Antibody Fv designs against a Sel1 repeat family protein from Nitrospina sp.

Target sequence: MLASAPVYADDFQDGQNAYRRGEYRVAFEKFKSLAQEGNPQAQWLLSGLYARGMGVARDYVEALMWSAIAGANGVEIAIIGRDMLQKQMAPNQVNDAYKQAREWMKEFNKN

Starting Fv, numbered sequentially along each of the heavy (H:) and light (L:) chains: VH: QVQLQQPGAELVQPGTSVRLSCKASGYTFTDYDMHWVKQRPGQGLEWIGEIDPEDGQINYNEKFKTKATLTVDKSSSTAYMQLSSLTSEDSAVYYCTRSERGGMSLDYWGQGTLVTVSA VL: DIQMTQSPASLSASVGETVTITCRASGNILFGLAWYQQKQGKSPQLLVYNAAVLADGVPSRFSGSESGTQYSLKINSLQPEDFGSYYCQHFAIFLVTFGSGTKLELK

The two are predicted to dock like this:
């Protein structure tokens, strides 16, 4: 019998708890896994970890990519974050991030 | 032992600029982001921006982007904020406060500098 | 823009009472909702971070909680030193926003 209703909630909660304890690499790995599985809130949080360099090297291209994906999945605050990130980035970095976001979403939708 | 030391007050003329200082001690200056916060008398808190002393990366609140300029001097562990084109709207207490690099929990605050803009 | 709606704006209470202050964010935020106490004439001090974690030295009568986009600070059994102003604060990547504040006054 599955440890049922909270399975995804447990993984998300585990990531949040790791962050609260200062275990940022653990939080990053949890949210990266959930983001790759299509969890929109994890996509937004992963964007923040990349933008702030918490548990992973700071990377605005990855941050913008994931905020754009989260925004497309209905996370409204990620749209605000996406627009803020663009203001800090060179145009070619912005173009790279959106290209990667579109490629990721195309591949995800094939599954 | 963490301290953020700010001058108590600055009296300035309208139309001029002022540079506020925040001298950090008791911790490794480049391991923490420095933030600046405005509070007018009897009013709430407004975030101005942050600077990462390690690489100089700055993020401004859009409202303050043309008003404030953030800098650091690593050798003296001092953060600075310059306020330009002063008006009476700029009369306030200005706090420096720090967070872990990348974090936004503002765990230590300076005592604040009261800026008074009067003719 | 992300807004924090903090309520109530002011609150009168007696020593020993339990009070609750709330903040509502305009959307889900990155990890960073915090609560600050500012006593009159002093700089703010961190009480709670990550919605529910007490900062060092903060008495256990303070507690934070979250439900969706709504965040609460509860103070059980008010003490004389608890009167002052309270602010919530969140961030989303580069946007830091404070709530409008709650002034907690002795009745």
């Amino acid at each position: 019998m599955l440890a049922s209703a909270p399975v995804y909630a447990d993984d998300f909660q585990d990531g949040q708890n790791a962050y609260r304890r200062g275990e940022y690499r653990v939080a990053f790995e949890k949210f990266k896994s959930l983001a790759q599985e299509g969890n929109p809130q994890a996509q937004w949080l992963l964007s923040g970890l990349y933008a702030r360099g918490m548990g992973v090297a700071r990377d605005y291209v990855e941050a913008l990519m994931w905020s754009a994906i989260a925004g497309a999945n209905g996370v409204e605050i990620a749209i605000i974050g996406r627009d803020m990130l663009q203001k800090q980035m060179a145009p070619n970095q912005v173009n790279d991030a959106y290209k990667q976001a579109r490629e990721w979403m195309k591949e995800f939708n094939k599954n | 032992q963490v301290q953020l030391q700010q001058p108590g007050a600055e009296l300035v003329q309208p139309g001029t600029s002022v540079r506020l200082s925040c001298k950090a001690s008791g911790y490794t200056f480049t391991d923490y982001d420095m933030h600046w916060v405005k509070q007018r008398p009897g009013q709430g808190l407004e975030w101005i921006g942050e600077i990462d002393p390690e690489d100089g990366q700055i993020n401004y609140n859009e409202k303050f982007k043309t008003k404030a300029t953030l800098t650091v001097d690593k050798s003296s562990s001092t953060a600075y904020m310059q306020l330009s084109s002063l008006t009476s709207e700029d009369s306030a207490v200005y706090y420096c406060t720090r967070s872990e690099r990348g974090g936004m929990s503002l765990d230590y605050w300076g005592q604040g500098t009261l800026v008074t803009v009067s003719a | 823009d992300i807004q924090m709606t903090q309520s109530p704006a002011s609150l009168s209470a007696s020593v020993g009472e339990t009070v609750t202050i709330t903040c509502r964010a305009s959307g889900n935020i990155l990890f960073g909702l915090a609560w600050y106490q500012q006593k009159q004439g002093k700089s703010p001090q961190l009480l709670v971070y990550n919605a529910a974690v007490l900062a060092d030295g903060v008495p256990s009568r303070f507690s934070g909680s979250e439900s969706g986009t709504q965040y609460s600070l509860k103070i059980n059994s008010l003490q004389p030193e608890d009167f002052g102003s309270y602010y919530c604060q969140h961030f989303a990547i580069f946007l830091v926003t404070f709530g409008s504040g709650t002034k907690l006054e002795l009745k």

All structures and binding effects described here were predicted from computer models, and none were measured.

The first mutant combined H:Gln57Leu, H:Met104Glu and L:Ile93Val, and predicted affinity fell. In the parent sequence, L:Ile93 in CDR-L3 packed against target Trp44, Gly81 and Leu85 and made a backbone hydrogen bond to target Arg52. H:Gln57 lay against target Tyr60, and H:Met104 grazed target Arg52. The mutant could not be placed reliably on the target, so the loss could not be traced to one edit.

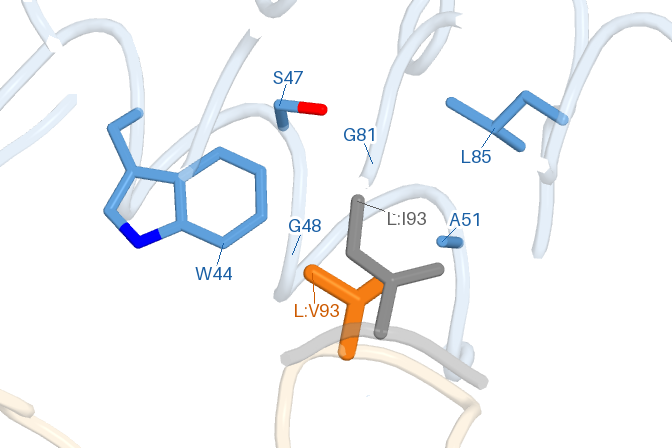
L:Ile93Val near target Trp44, Gly81 and Leu85, with the old side chain in gray, the new one in orange and target residues in blue. These views use one predicted model apiece and draw its polar contacts as dashes; the description keeps to bonds found in a majority of the models.

L:Ile93Leu alone gave a much poorer predicted binder, again with no dependable model of the complex. Leucine is the same size as isoleucine but branches one carbon farther from the backbone. The site formed by target Trp44, Gly81 and Leu85 therefore seemed sensitive to shape as well as hydrophobicity.

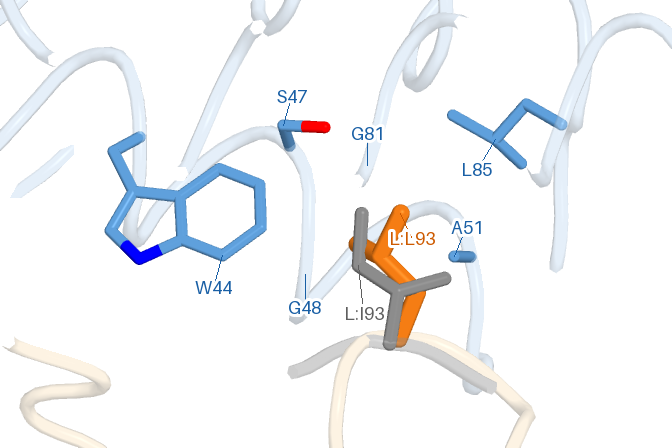
L:Ile93Leu with target Trp44, Ala51, Gly81 and Leu85.

A mutant carrying H:Gly102Leu, L:Ile29Val and L:Phe91Leu was disfavored by the calculation. H:Gly102 in CDR-H3 had hydrogen-bonded to target Arg52 through its backbone, L:Ile29 had packed against target Ile77, and L:Phe91 had no consistent contact. The new binding mode was too uncertain to show which edit mattered.

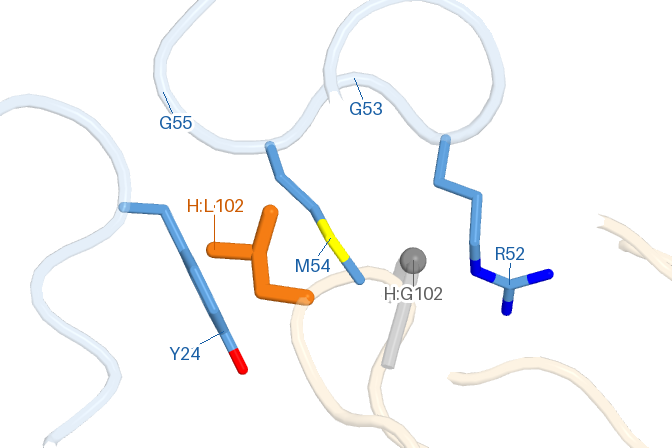
H:Gly102Leu beside target Tyr24, Arg52 and Gly53.

Together, H:Ile58Thr, H:Ser99Glu, L:Ala52Arg and L:Ala92Asp were expected to reduce affinity sharply. These positions had contributed little directly, with H:Ile58 only brushing target Gln88 and L:Ala92 brushing target Met84. A charge at L:92, beside hydrophobic target side chains, may have been costly, but no reliable complex emerged to support this.

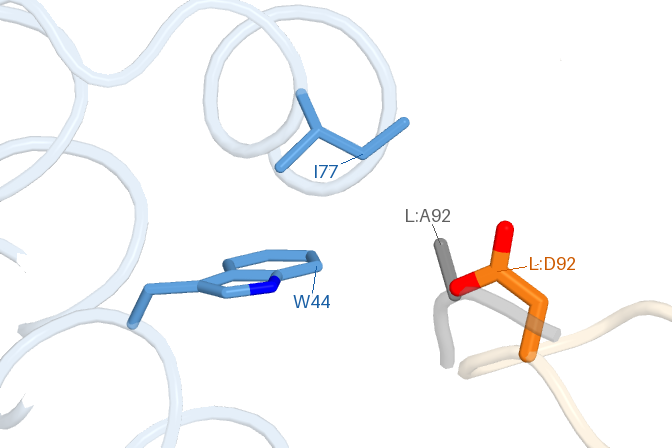
L:Ala92Asp near target Trp44 and Ile77.

With H:Gln57Glu, L:Leu30Trp, L:Gly32Asp and L:Ala92Tyr, predicted affinity rose greatly. In CDR-L1, L:Leu30 had touched target Leu45 and Gly48, whereas the larger tryptophan spread across target Gln16, Tyr19, Phe31, Trp44 and Leu45. L:Asp32 hydrogen-bonded to target Tyr19, where glycine had made no steady contact. L:Tyr92 packed against target Trp44, Ile77, Ile80 and Gly81, with hydrogen bonds to Trp44 and the Ile77 backbone. In CDR-H2, H:Glu57 kept the packing on target Tyr60, reached Arg58 and hydrogen-bonded to Tyr60 and Gln88.

Nearby, L:Phe31 shifted from target Tyr19 and Leu45 toward Arg20. Fuller coverage of the hydrophobic helix surfaces by the new aromatic rings plausibly helped, although the edits were not separated. All four entered the parent sequence.

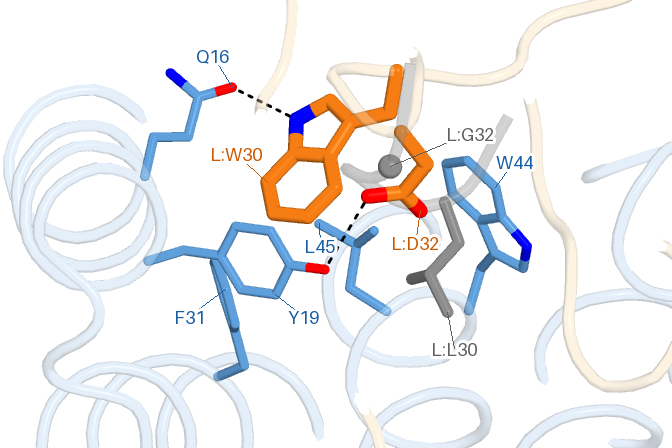
L:Leu30Trp and L:Gly32Asp with target Gln16, Tyr19, Phe31, Trp44 and Leu45, the old binder overlaid on the new pose.

Predicted binding was greatly reduced by the combination of H:Asp33Tyr, H:Gly102Tyr and L:Tyr92Trp. The edits removed the carboxylate that paired H:Asp33 with target Arg52, put a ring on the glycine that bound the same arginine, and replaced the L:92 phenol with a bulkier indole. Any of these could have disrupted the fit, and the mutant had no trustworthy pose.

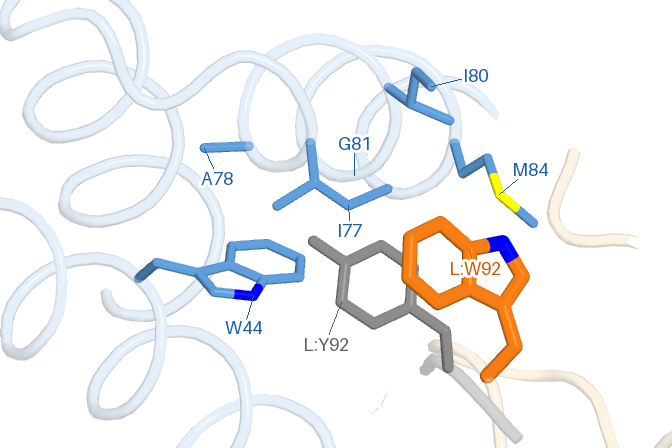
L:Tyr92Trp among target Trp44, Ile77, Ile80 and Gly81.

The mutant with L:Tyr49Ser, L:Ala52Ser, L:Ile93Leu and L:Leu95Gln was strongly disfavored by the calculation. L:49 made no steady target contact with either side chain, and L:Ser52 gained a hydrogen bond to target Arg20. L:Leu93 kept the isoleucine's contacts and added target Met84, which L:Gln95 still touched as a more polar partner. Elsewhere, H:Glu57 and H:Ile58 lost their hydrogen bonds to target Gln88. These modest changes did not fully explain so large a drop.

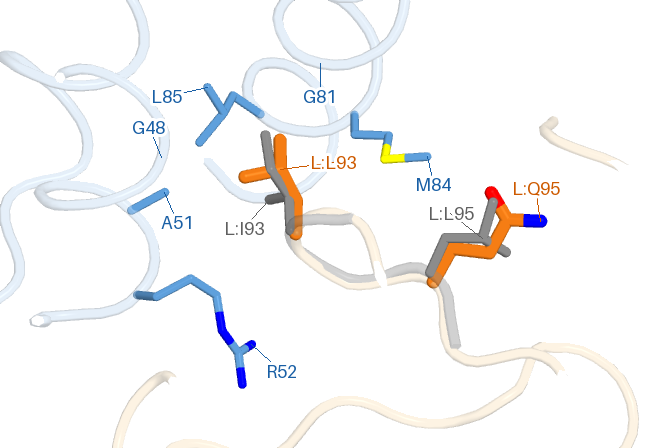
L:Ile93Leu and L:Leu95Gln with target Arg52, Gly81, Met84 and Leu85.

H:Met104Leu, L:Phe31Ile and L:Ala52Asp together made a better predicted binder. In CDR-L2, alanine had hardly reached target Arg20, but L:Asp52 formed a salt bridge with it. L:Ile31 kept the phenylalanine's packing on target Gln16 and Arg20 and added Tyr19, while L:Asn50 gained contacts with Arg20 and the Tyr19 backbone. H:Leu104 had no consistent target contact. Better charge and shape matching around Arg20 was a likely explanation, though no edit was tested alone. All three were carried forward.

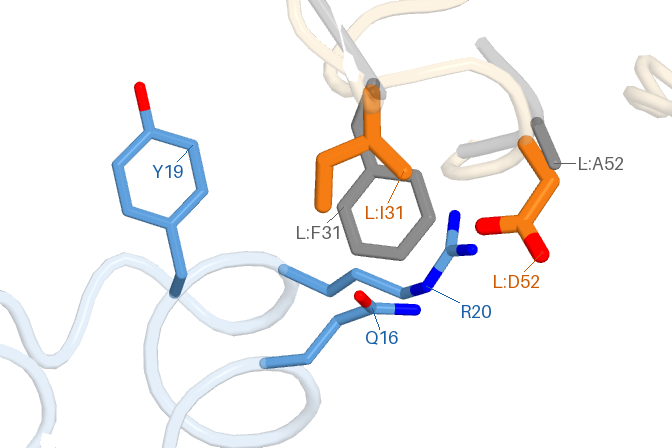
L:Phe31Ile and L:Ala52Asp with target Gln16, Tyr19 and Arg20.

When L:Ile93Leu was made alone in this new parent sequence, predicted affinity fell. Leucine kept target Gly81 and Leu85 and reached Met84, but lost the packing on Ala51 and the backbone hydrogen bond to Arg52. L:Tyr92 gained a hydrogen bond to the target Gly81 backbone, apparently without compensating. As in the starting design, isoleucine's branching close to the backbone seemed to suit this site better.

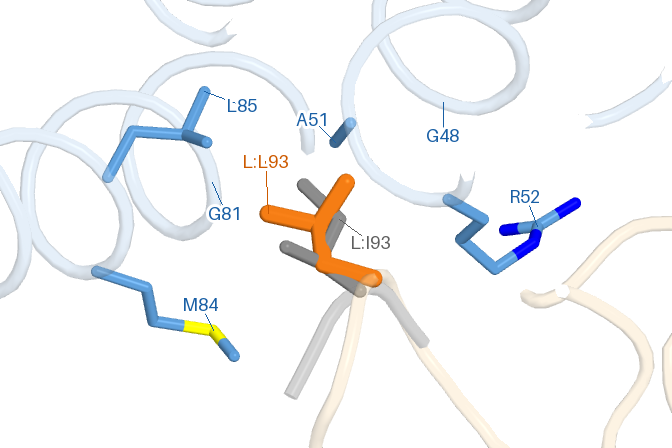
L:Ile93Leu with target Ala51, Arg52, Gly81, Met84 and Leu85.

H:Gly102Arg left predicted binding essentially unchanged. The backbone hydrogen bond to target Arg52 gave way to packing on Gly53 in the adjoining target loop, and H:Glu57 gained a salt bridge to target Arg58. The position could evidently accept a long, flexible side chain, with gains and losses perhaps cancelling. Glycine was retained.

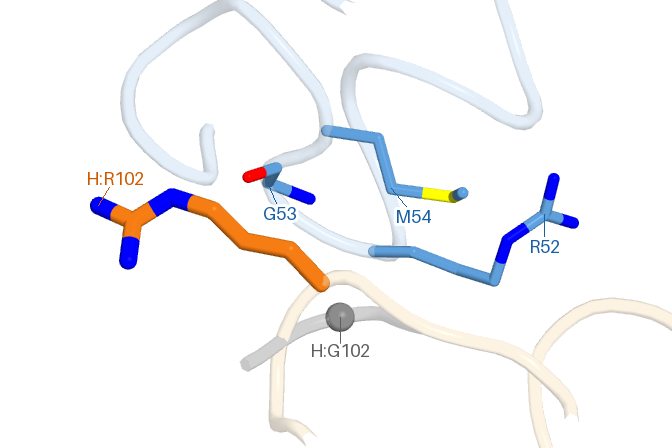
H:Gly102Arg beside target Arg52, Gly53 and Met54.

The calculation was similarly indifferent to the reversion H:Glu57Gln. Glutamine still packed on target Arg58 and hydrogen-bonded to Tyr60, but lost the Tyr60 packing and the bond to Gln88. Elsewhere, H:Gly103 gained a backbone hydrogen bond to target Arg52, and L:Asp32 stopped packing on Tyr19. The charge at H:57 thus appeared dispensable, suggesting that the earlier large gain came mainly from the light chain. Glutamate stayed in the parent sequence.

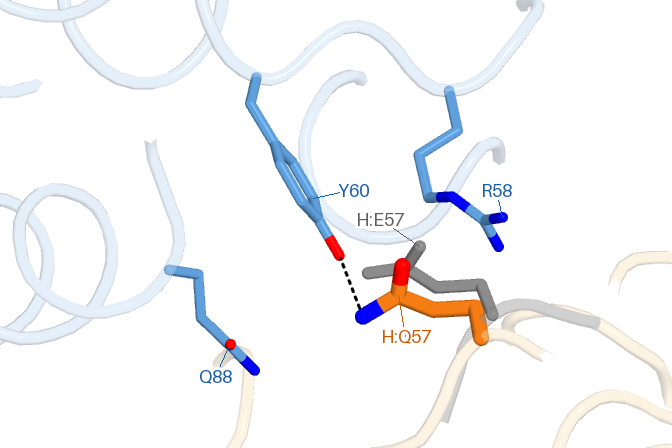
H:Glu57Gln with target Arg58, Tyr60 and Gln88.

L:Phe94Ile was expected to reduce affinity substantially. The phenyl ring in CDR-L3 had spanned target Tyr60, Met84, Leu85 and Gln88, while isoleucine reached only Met84 and Gln88. H:Glu57 also lost its hold on target Tyr60, and H:Gly102 its bond to Arg52, although H:Asn59 and H:Leu104 made new contacts. The ring probably both filled this site and supported the neighboring heavy-chain interactions.

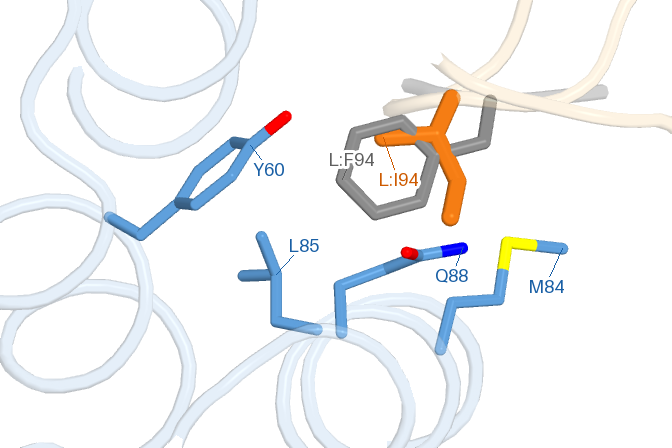
L:Phe94Ile with target Tyr60, Met84, Leu85 and Gln88.

Combining L:Asp52Tyr, L:Phe91Glu, L:Ile93Phe and L:Leu95Ile produced a far poorer predicted binder. The edits removed the acid paired with target Arg20, enlarged the shape-sensitive L:93, changed the branching against target Met84 at L:95, and put a charge at L:91, which had no steady target contact. The complex could not be modelled with confidence, leaving the individual effects unresolved.

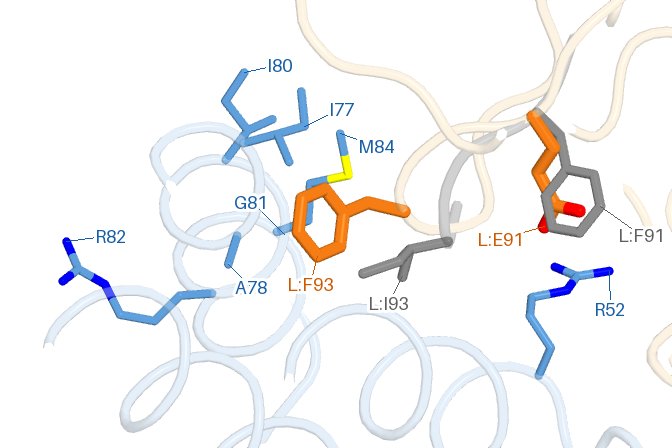
L:Ile93Phe and L:Phe91Glu near target Arg52, Ile77, Gly81 and Met84, the mutant overlaid on the earlier design's pose.

Predicted binding was reduced by L:Trp30Tyr. Tryptophan had hydrogen-bonded to target Gln16 and packed against Gln16, Tyr19, Phe31, Trp44 and Leu45. Tyrosine kept Trp44 and Leu45 and picked up Gln41, but lost the rest, and the adjacent L:Ile31 also lost target Gln16. The smaller ring seemed unable to bridge the target helices as the indole did.

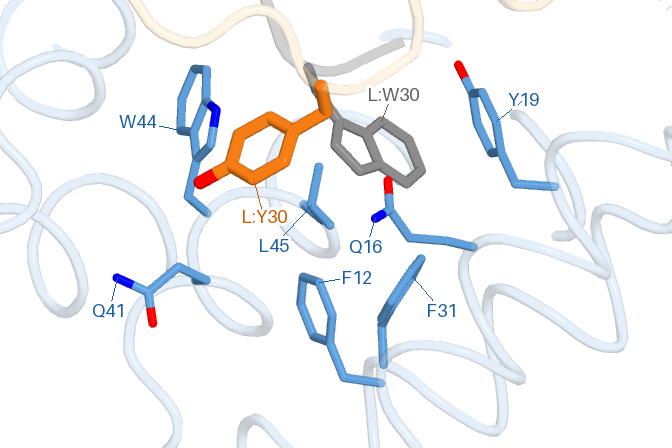
L:Trp30Tyr with target Gln16, Tyr19, Phe31, Gln41, Trp44 and Leu45.

H:Ser99Ile was favored by the calculation and was kept. Neither side chain at this CDR-H3 position made steady contact with the target, so direct contacts did not explain the gain. H:Leu104 now packed on target Met54, and H:Glu57 exchanged packing on Arg58 for a salt bridge, while H:Gly102 lost its bond to Arg52. Isoleucine may have acted indirectly by adjusting the loop's conformation.

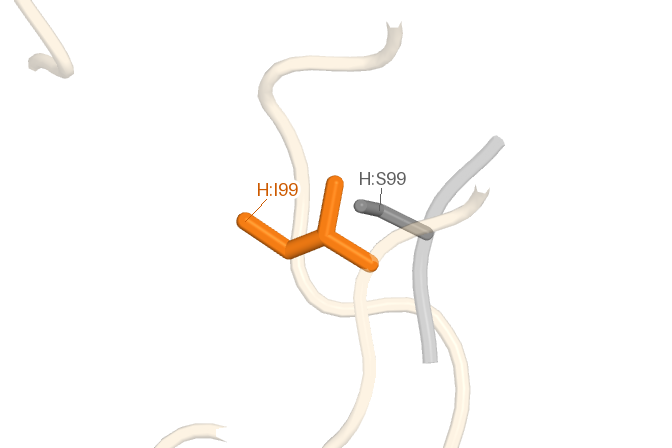
H:Ser99Ile, with no target residue close enough to be drawn.

This mutant was the best design overall and a far better predicted binder than the start, with a confidently modelled interface. It carried H:Gln57Glu, H:Ser99Ile, H:Met104Leu, L:Leu30Trp, L:Phe31Ile, L:Gly32Asp, L:Ala52Asp and L:Ala92Tyr.

Final sequence: VH: QVQLQQPGAELVQPGTSVRLSCKASGYTFTDYDMHWVKQRPGQGLEWIGEIDPEDGEINYNEKFKTKATLTVDKSSSTAYMQLSSLTSEDSAVYYCTRIERGGLSLDYWGQGTLVTVSA VL: DIQMTQSPASLSASVGETVTITCRASGNIWIDLAWYQQKQGKSPQLLVYNADVLADGVPSRFSGSESGTQYSLKINSLQPEDFGSYYCQHFYIFLVTFGSGTKLELK

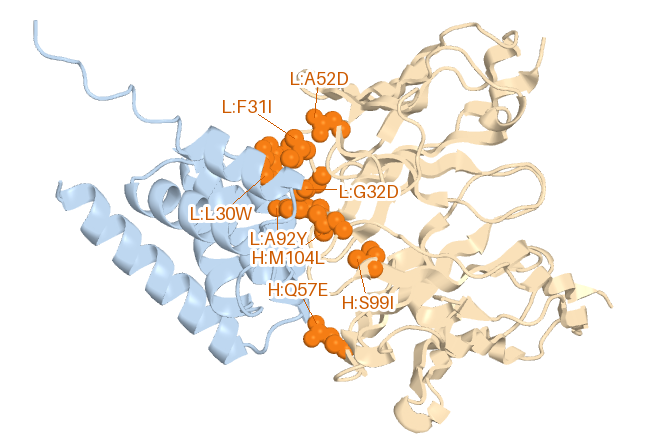
The whole final complex, with the target in pale blue, the binder in pale orange and side chains that differ from the start as orange spheres.

For this target, the predictions favored closely fitted hydrophobic light-chain residues on the helices. Single edits supported tryptophan at L:30 across target Tyr19, Phe31, Trp44 and Leu45, isoleucine at L:93 against Ala51, Gly81 and Leu85, and phenylalanine at L:94 against Tyr60, Met84 and Leu85. Tyrosine at L:92, which combined packing and hydrogen bonding around target Trp44 and Ile77, was supported only as part of a group, as were L:Ile31 and L:Asp32 at target Tyr19.

Around this core, the favored designs met the target's arginines with acids: H:Asp33 and H:Glu50 at Arg52, H:Asp55 and H:Glu57 at Arg58, and L:Asp52 and framework L:Glu66 at Arg20. H:57 accepted glutamine and H:102 arginine with little predicted change, and isoleucine was preferred to serine at H:99. The clearest things to avoid, according to the calculations, were a smaller side chain at L:30, an aliphatic replacement for the ring at L:94, and even the conservative swap to leucine at L:93.